# Fitting a minibinder to ribosomal protein uL29

The surface covered by this binder is helical and rich in arginine and lysine, with nonpolar side chains scattered among the charges. It belongs to large ribosomal subunit protein uL29 from Chloroflexota. All structures and binding outcomes described here are computed, and none has been measured in an experiment.

Target sequence: MDISEIRALGTPEIEAKLDDAQEELFKLRFQFKAGQLTDYSRLSATRRAIARLKTVLRERELAAEMAGGGKVT

Starting binder, 89 residues: MSFIEIVKREIRRRIKKKFREKLRRRGGITRKEWEELRLAVDSLLDDILEELEEELRDETDPERIDFLISAYHDIIQEEVDEELRYALR

Predicted complex (target, then binder):
Amino acid sequence: MDISEIRALGTPEIEAKLDDAQEELFKLRFQFKAGQLTDYSRLSATRRAIARLKTVLRERELAAEMAGGGKVT
Amino acid sequence: MSFIEIVKREIRRRIKKKFREKLRRRGGITRKEWEELRLAVDSLLDDILEELEEELRDETDPERIDFLISAYHDIIQEEVDEELRYALR
Repeated sequence: MDISEIRALGTPEIEAKLDDAQEELFKLRFQFKAGQLTDYSRLSATRRAIARLKTVLRERELAAEMAGGGKVT
Repeated sequence: MSFIEIVKREIRRRIKKKFREKLRRRGGITRKEWEELRLAVDSLLDDILEELEEELRDETDPERIDFLISAYHDIIQEEVDEELRYALR
């Protein structure tokens, strides 16, 4: 999911997608620890998605702070 | 060397230094586990720093640039800490 598409989502949707991506990363780590990691592109895509989602959430936290000391989310 | 490359290199250096310090303090890791974890951290850095480069490429606002560098450094640190926690726990 592209970062511009993420910026079009509401914060609750972004948080839900972050939870989903973190669960997927946990599953991929489990496969890695079991010695059977054969799809690195999926791992890469999941890490990139997490970084994008977290970045947009932090952008919104900063914007809320600038708009009046965190009154609006 | 470009500004963006300097930023990526510095983040990588800081992340890998702290990663090695945390591993040294933990102890009890096999050579295979260390190599797998190192590869995971290198791959993580490559992936997430590429995202940072894309965000910085057209950015000209100094405050926005500082935010992005700081945010991505923290995000990478969080992901590396999670990799270490799961690998050694």

The binder meets the target with its second and third helices. Each mutant is built from, and compared with, the current lead, which is the best design so far and initially the starting sequence.

## 1. Leu39Phe

Problem: Does Leu39Phe leave predicted binding unchanged?

Solution: Yes, essentially. Leu39, in helix 2, has no steady partner, whereas phenylalanine rests against target Phe32. The aromatic contact brings no clear benefit here, and the lead stays.

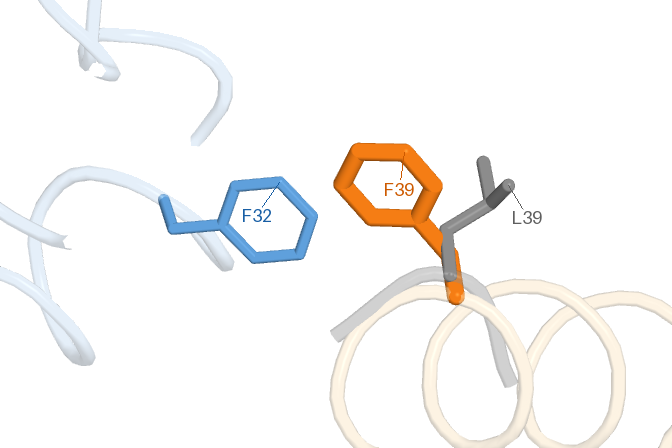
Leu39Phe, with the old side chain in gray, the new one in orange and target Phe32 in blue. In every panel, a dashed line is a polar contact in that particular model; the discussion ignores those that don't recur across predictions.

## 2. Glu51Gln

Problem: Does Glu51Gln make the modelled association less stable?

Solution: Yes, and it is dropped. Glu51, in helix 2, lies against target Arg48 and Arg52 and forms a salt bridge with the latter. Glutamine, similar in size but neutral, only touches Arg52, so the missing charge is the likely cause.

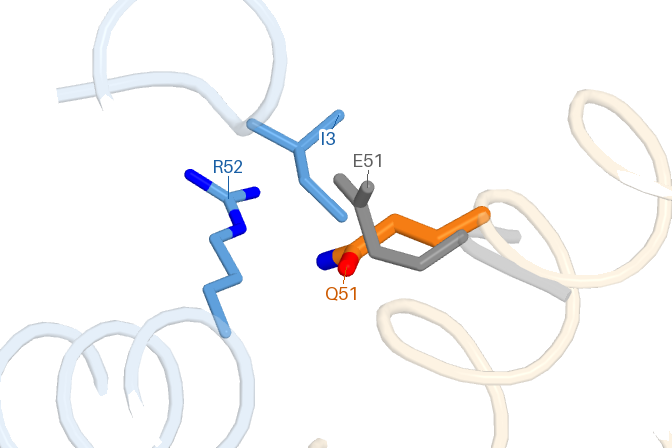
Glu51Gln near target Ile3 and Arg52, with the old binder overlaid on the new pose.

## 3. Glu36Ser, Leu44Gln and Glu79Phe

Problem: What do Glu36Ser, Leu44Gln and Glu79Phe together do to predicted affinity?

Solution: They lower it and are discarded. In helix 2, Ser36 grazes target Phe32, and Gln44 keeps leucine's contact with target Arg47. In helix 3, Phe79 trades salt bridges to target Arg29 and Lys54 for packing against Leu25, Arg47 and Ile50. The lost bridges may matter, but no substitution can be singled out.

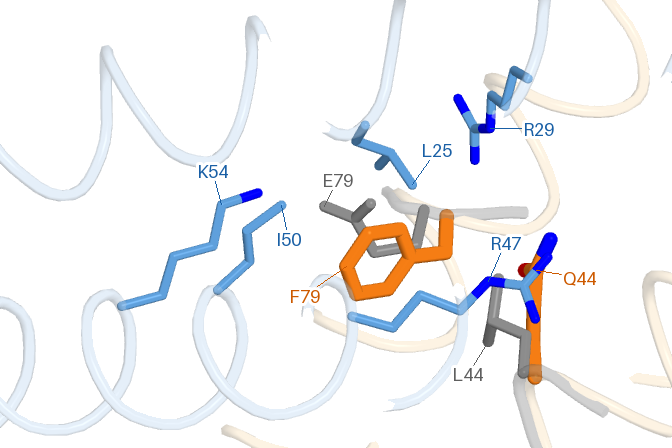
Glu79Phe and Leu44Gln with target Leu25, Arg29, Arg47, Ile50 and Lys54.

## 4. Leu44Tyr

Problem: Is computed binding the same after Leu44Tyr?

Solution: No, it goes down, so leucine stays. Both side chains lie against target Arg47. The contacts do not explain the loss, though a bulkier, more polar residue may fit less well.

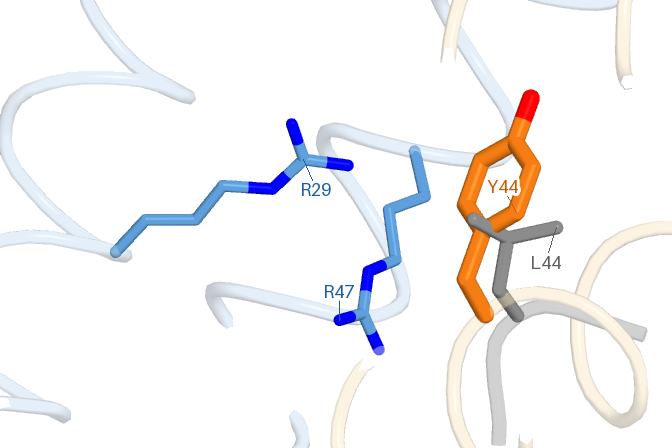
Leu44Tyr beside target Arg29 and Arg47.

## 5. Arg64His, Glu79Arg and Tyr86Asn

Problem: Do Arg64His, Glu79Arg and Tyr86Asn, all in helix 3, destabilize the predicted complex?

Solution: Yes, greatly, and the lead stays. The mutant cannot be placed reliably, so its contacts are unknown. In the lead, Arg64 pairs with target Glu59, Glu79 with target Arg29 and Lys54, and Tyr86 rests on target Phe26 and Arg29. Reversing the charge at 79 plausibly causes repulsion, although all three changes could contribute.

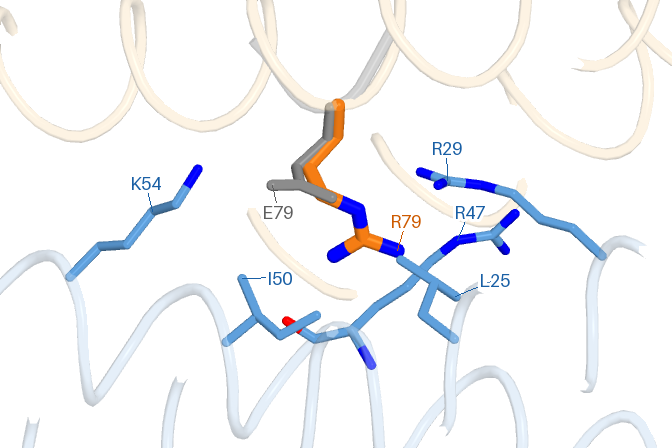
Glu79Arg near target Arg29, Arg47 and Lys54, with the mutant overlaid on the earlier pose.

## 6. Ala71Thr

Problem: How does Ala71Thr affect expected affinity?

Solution: It stays about level. Ala71, in helix 3, just reaches target Arg58, while threonine sits against both Thr55 and Arg58. The added contact earns no advantage, and alanine remains.

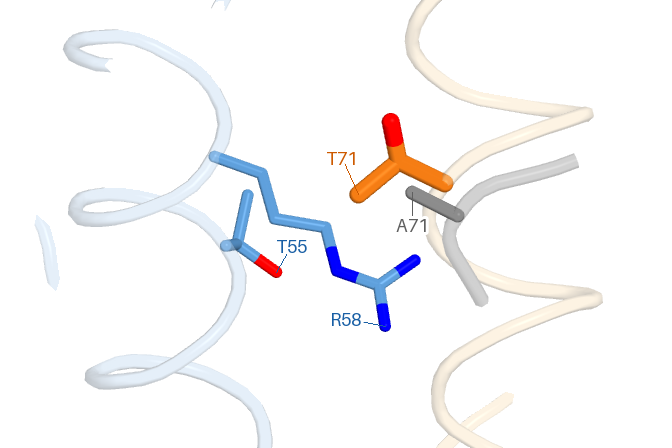
Ala71Thr with target Thr55 and Arg58.

## 7. Glu36Gln, Ile48Leu and Tyr86Phe

Problem: Do Glu36Gln, Ile48Leu and Tyr86Phe leave predicted binding unchanged?

Solution: No, it goes up, and all three enter the current lead. Binder position 36 still lacks a steady partner. In helix 2, Ile48's packing against target Ala51 gives way to light contacts with Arg47, Arg48 and Ala51. The ring at 86 moves from target Phe26 and Arg29 to Arg29, Phe30 and Lys33. Losing its hydroxyl may suit this partly aromatic patch, but the gain belongs to the set.

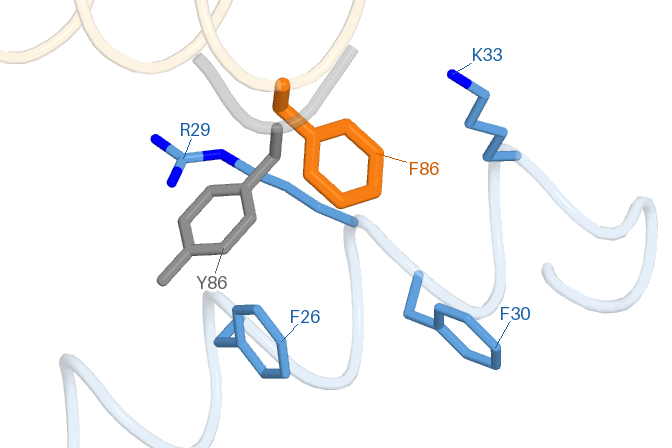
Tyr86Phe among target Phe26, Arg29, Phe30 and Lys33.

## 8. Ala87Val

Problem: Does Ala87Val weaken the modelled association?

Solution: No, stability is about the same, and the lead stays. Ala87, late in helix 3, only brushes target Lys33, and valine makes no lasting contact, so little seems to be at stake.

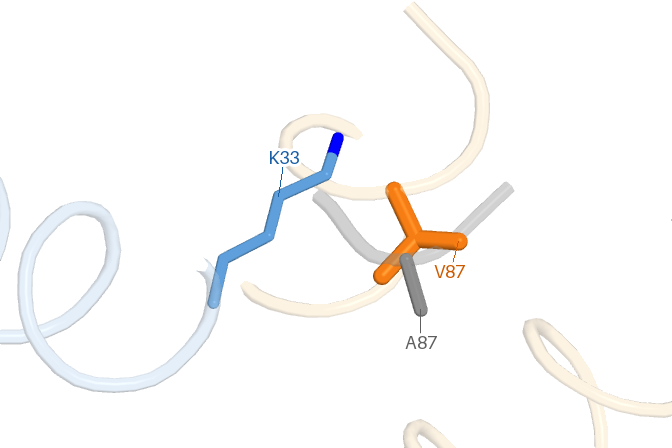
Ala87Val near target Lys33.

## 9. Glu51Trp

Problem: What does Glu51Trp do to predicted affinity?

Solution: It lowers it sharply and is rejected. In the current lead, Glu51 forms salt bridges with target Arg48 and Arg52. Tryptophan loses both and leans on target Ile3 and Arg52. The binder shifts, and its Glu79 loses the bridge to target Arg29. Added bulk probably compounds the loss of charge.

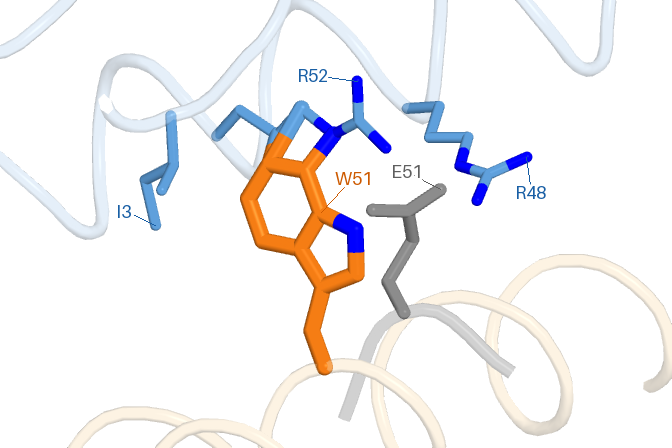
Glu51Trp with target Ile3, Arg48 and Arg52.

## 10. Asp47Ser

Problem: Does computed binding stay the same with Asp47Ser?

Solution: Yes, roughly, and aspartate is retained. Serine preserves this helix 2 position's hydrogen bond to target Ser44 but loses the salt bridge to Arg48. Binder Glu54 takes up a bridge to that arginine, which may compensate.

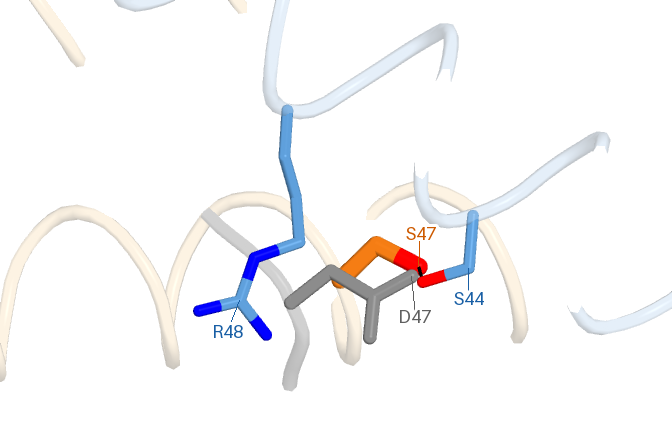
Asp47Ser beside target Ser44 and Arg48.

## 11. Ala87Glu

Problem: Does Ala87Glu make the predicted complex less stable?

Solution: No, stability hardly moves, and alanine stays. Glutamate could in principle pair with target Lys33, but like alanine it makes only glancing contact.

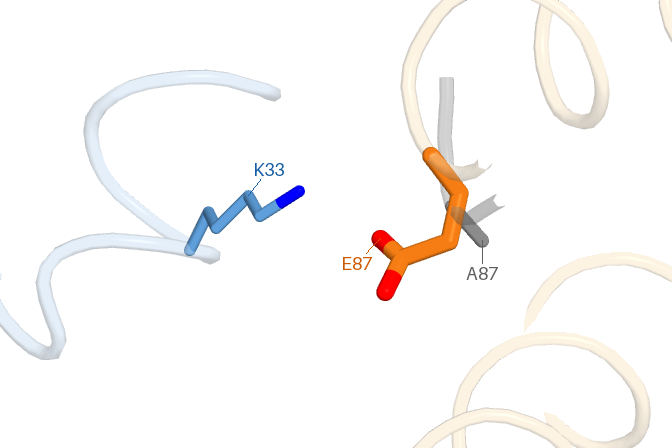
Ala87Glu near target Lys33.

## 12. Asp74Trp

Problem: What happens to expected affinity with Asp74Trp?

Solution: It is about unchanged, so the lead stands. Asp74, in helix 3, forms a salt bridge with target Arg58, and tryptophan lies against the same residue. Aromatic rings often sit well on arginine, so one interaction may replace the other.

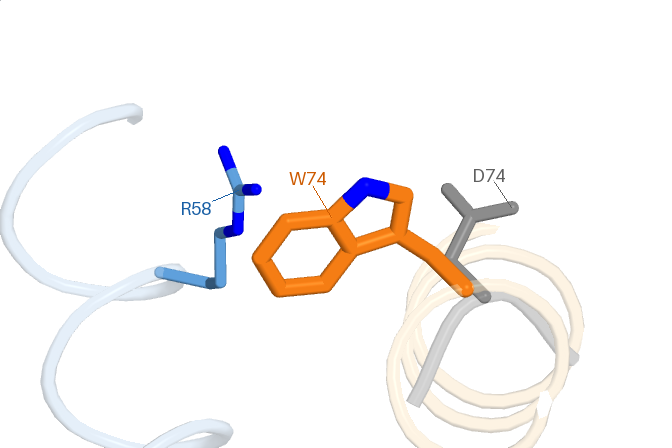
Asp74Trp with target Arg58.

## 13. Tyr72Arg

Problem: Does Tyr72Arg leave modelled binding unchanged?

Solution: Yes, near enough, and tyrosine stays. At this helix 3 position, packing against target Thr55 becomes a hydrogen bond to it, while binder Glu55 loses touch with target Ile3. Either kind of contact with the threonine appears acceptable.

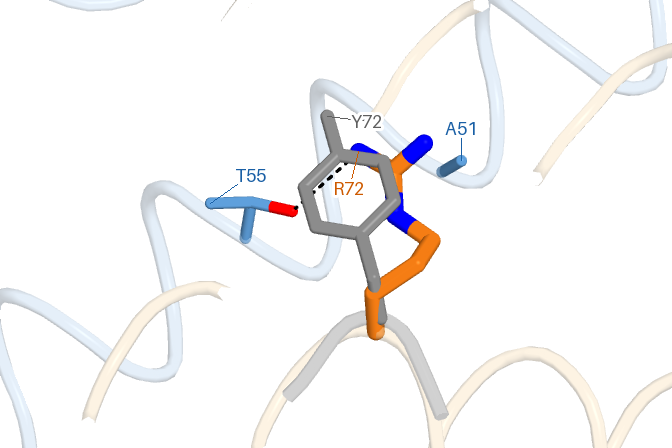
Tyr72Arg near target Ala51 and Thr55.

## 14. Glu51Asp

Problem: Does Glu51Asp destabilize the predicted association?

Solution: No, stability is similar, and the lead is kept. The shorter aspartate loses the bridge to target Arg48 but still touches it and still pairs with Arg52. Set beside glutamine and tryptophan, this suggests that negative charge matters more here than exact length.

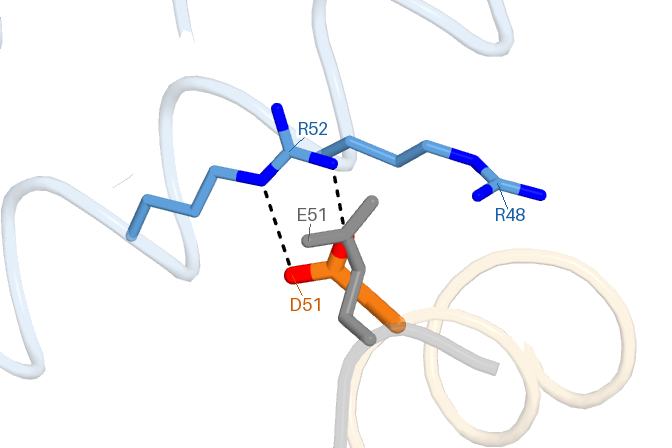
Glu51Asp with target Arg48 and Arg52.

## 15. Leu39Phe

Problem: What does Leu39Phe do to the current lead's predicted affinity?

Solution: It raises it and is carried forward. As in mutant 1, phenylalanine reaches target Phe32 where leucine has no steady contact. The substitutions from mutant 7 may make this aromatic pairing more useful, although the contact alone does not explain the different outcomes.

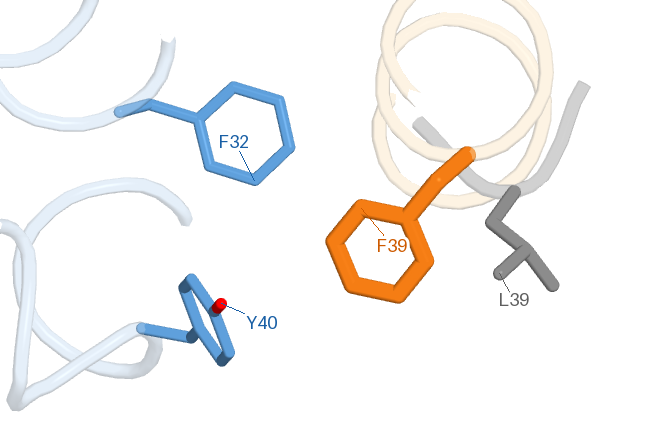
Leu39Phe beside target Phe32 and Tyr40.

## 16. Glu51Ser, Glu55Arg and Phe67Tyr

Problem: Do Glu51Ser, Glu55Arg and Phe67Tyr leave computed binding as it is?

Solution: No, it falls steeply, and the set is dropped. Ser51 loses the bridges to target Arg48 and Arg52. Arg55, in helix 2, gives up target Ile3 and brings positive charge close to Arg7. In helix 3, Tyr67 leaves target Arg58 and Glu59, keeping Leu62 and adding Met66. The binder moves, separating its Phe39 from target Phe32. The charge changes are plausible culprits, but their effects are not isolated.

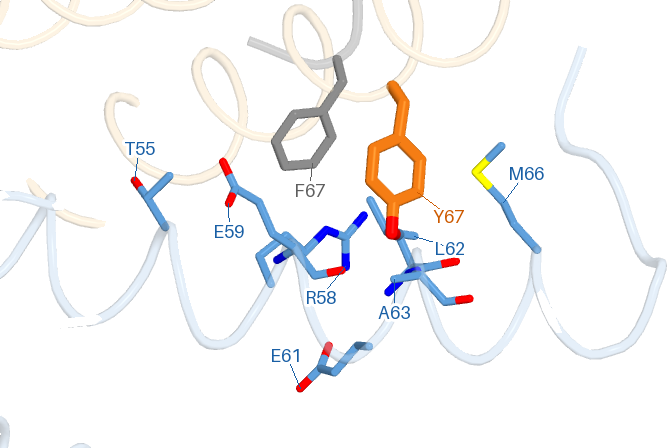
Phe67Tyr with target residues including Arg58, Glu59, Leu62 and Met66.

## 17. Ala71Leu

Problem: Does Ala71Leu make the modelled association less stable?

Solution: No, it is much the same, and alanine stays. Like threonine, leucine makes fuller contact with target Thr55 and Arg58 without a net benefit. Here binder Asp74 and Glu78 also lose their bridges to that arginine.

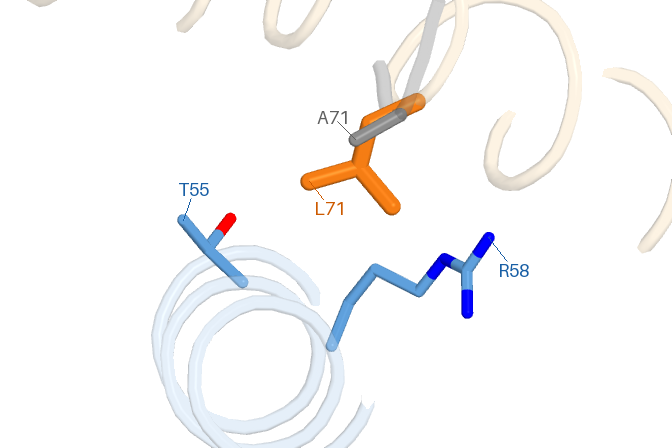
Ala71Leu with target Thr55 and Arg58.

## 18. Ala40Leu

Problem: How does Ala40Leu affect predicted affinity?

Solution: It raises it, and the mutant becomes the current lead. Ala40, in helix 2, only skims target Arg47. Leu40 reaches target Phe32 with its side chain and hydrogen-bonds to Arg47 through its backbone. That arginine also gains a hydrogen bond from binder Ser43 and a salt bridge from binder Asp47. The nonpolar contact and polar network probably outweigh packing lost at target Arg48 and Leu62.

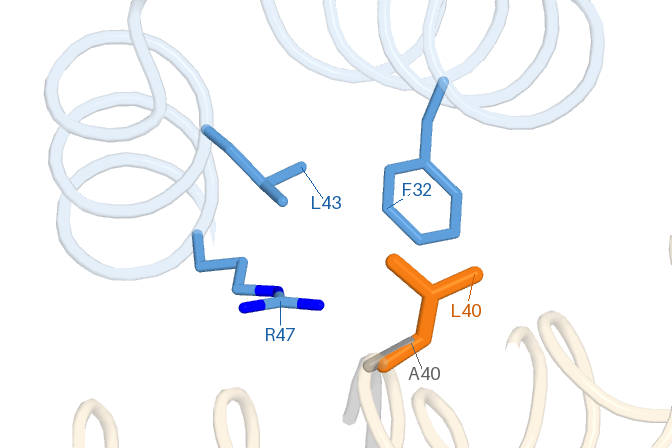
Ala40Leu among target Phe32, Leu43 and Arg47.

## 19. Glu79Ile

Problem: Does Glu79Ile leave predicted binding unchanged?

Solution: No, it drops greatly, and glutamate stays. Isoleucine gives up the salt bridge to target Lys54 for faint contacts with Leu25, Arg29 and Ile50. A new bridge from binder Glu82 to target Arg29 does not rescue it. This single substitution points to a need for an acid at 79, consistent with mutants 3 and 5.

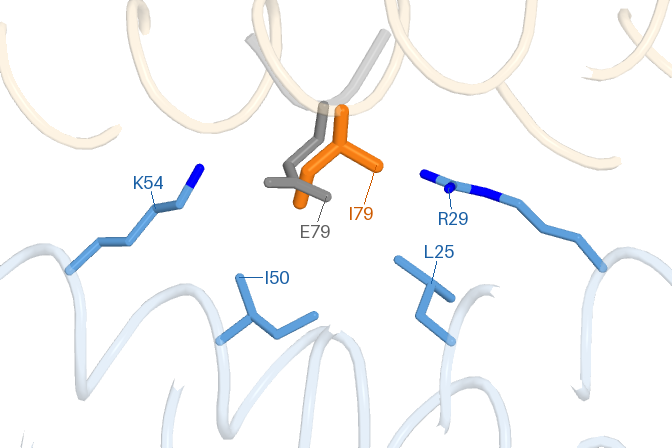
Glu79Ile with target Leu25, Arg29, Ile50 and Lys54.

## What this target wants from a binder

The best design overall is mutant 18, which carries Glu36Gln, Leu39Phe, Ala40Leu, Ile48Leu and Tyr86Phe. It is predicted to bind far better than the start, and its interface is modelled with confidence.

Final sequence: MSFIEIVKREIRRRIKKKFREKLRRRGGITRKEWEQLRFLVDSLLDDLLEELEEELRDETDPERIDFLISAYHDIIQEEVDEELRFALR

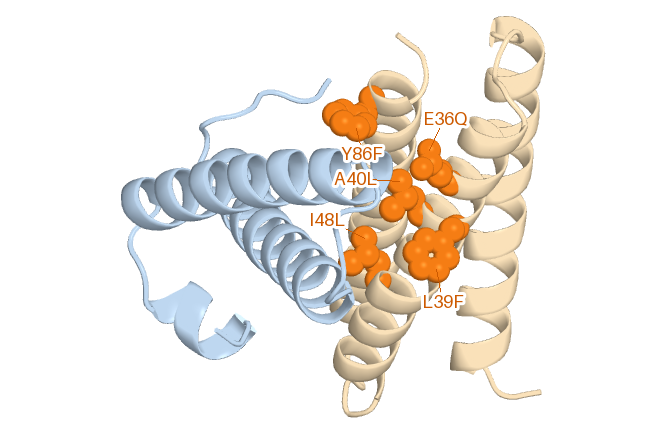
The final complex, with the target in pale blue, the binder in pale orange and the substituted side chains as orange spheres.

The predictions favor acidic side chains facing the target's positive charges. The clearest cases are binder position 51, where glutamate or aspartate pairs with target Arg52, and Glu79, which pairs with target Lys54. Binder Glu78 and Glu83 add further bridges, and Ile75 lies against target Ala51, Lys54, Thr55 and Arg58, though no mutant tests these three.

They also favor large nonpolar residues around target Phe32, supplied by binder Phe39 and Leu40. Leucine is preferred to tyrosine at binder position 44. Binder Phe86, against target Phe26, Arg29, Phe30 and Lys33, is supported only as part of a set with Gln36 and Leu48.

Binder positions 47, 71, 72, 74 and 87 tolerate the substitutions tried without improving, so an extra contact is no guarantee of a predicted gain. The predictions argue against removing the negative charge at 51 or 79, even in exchange for nonpolar contacts, and, less certainly, against introducing arginine beside the target's own basic residues.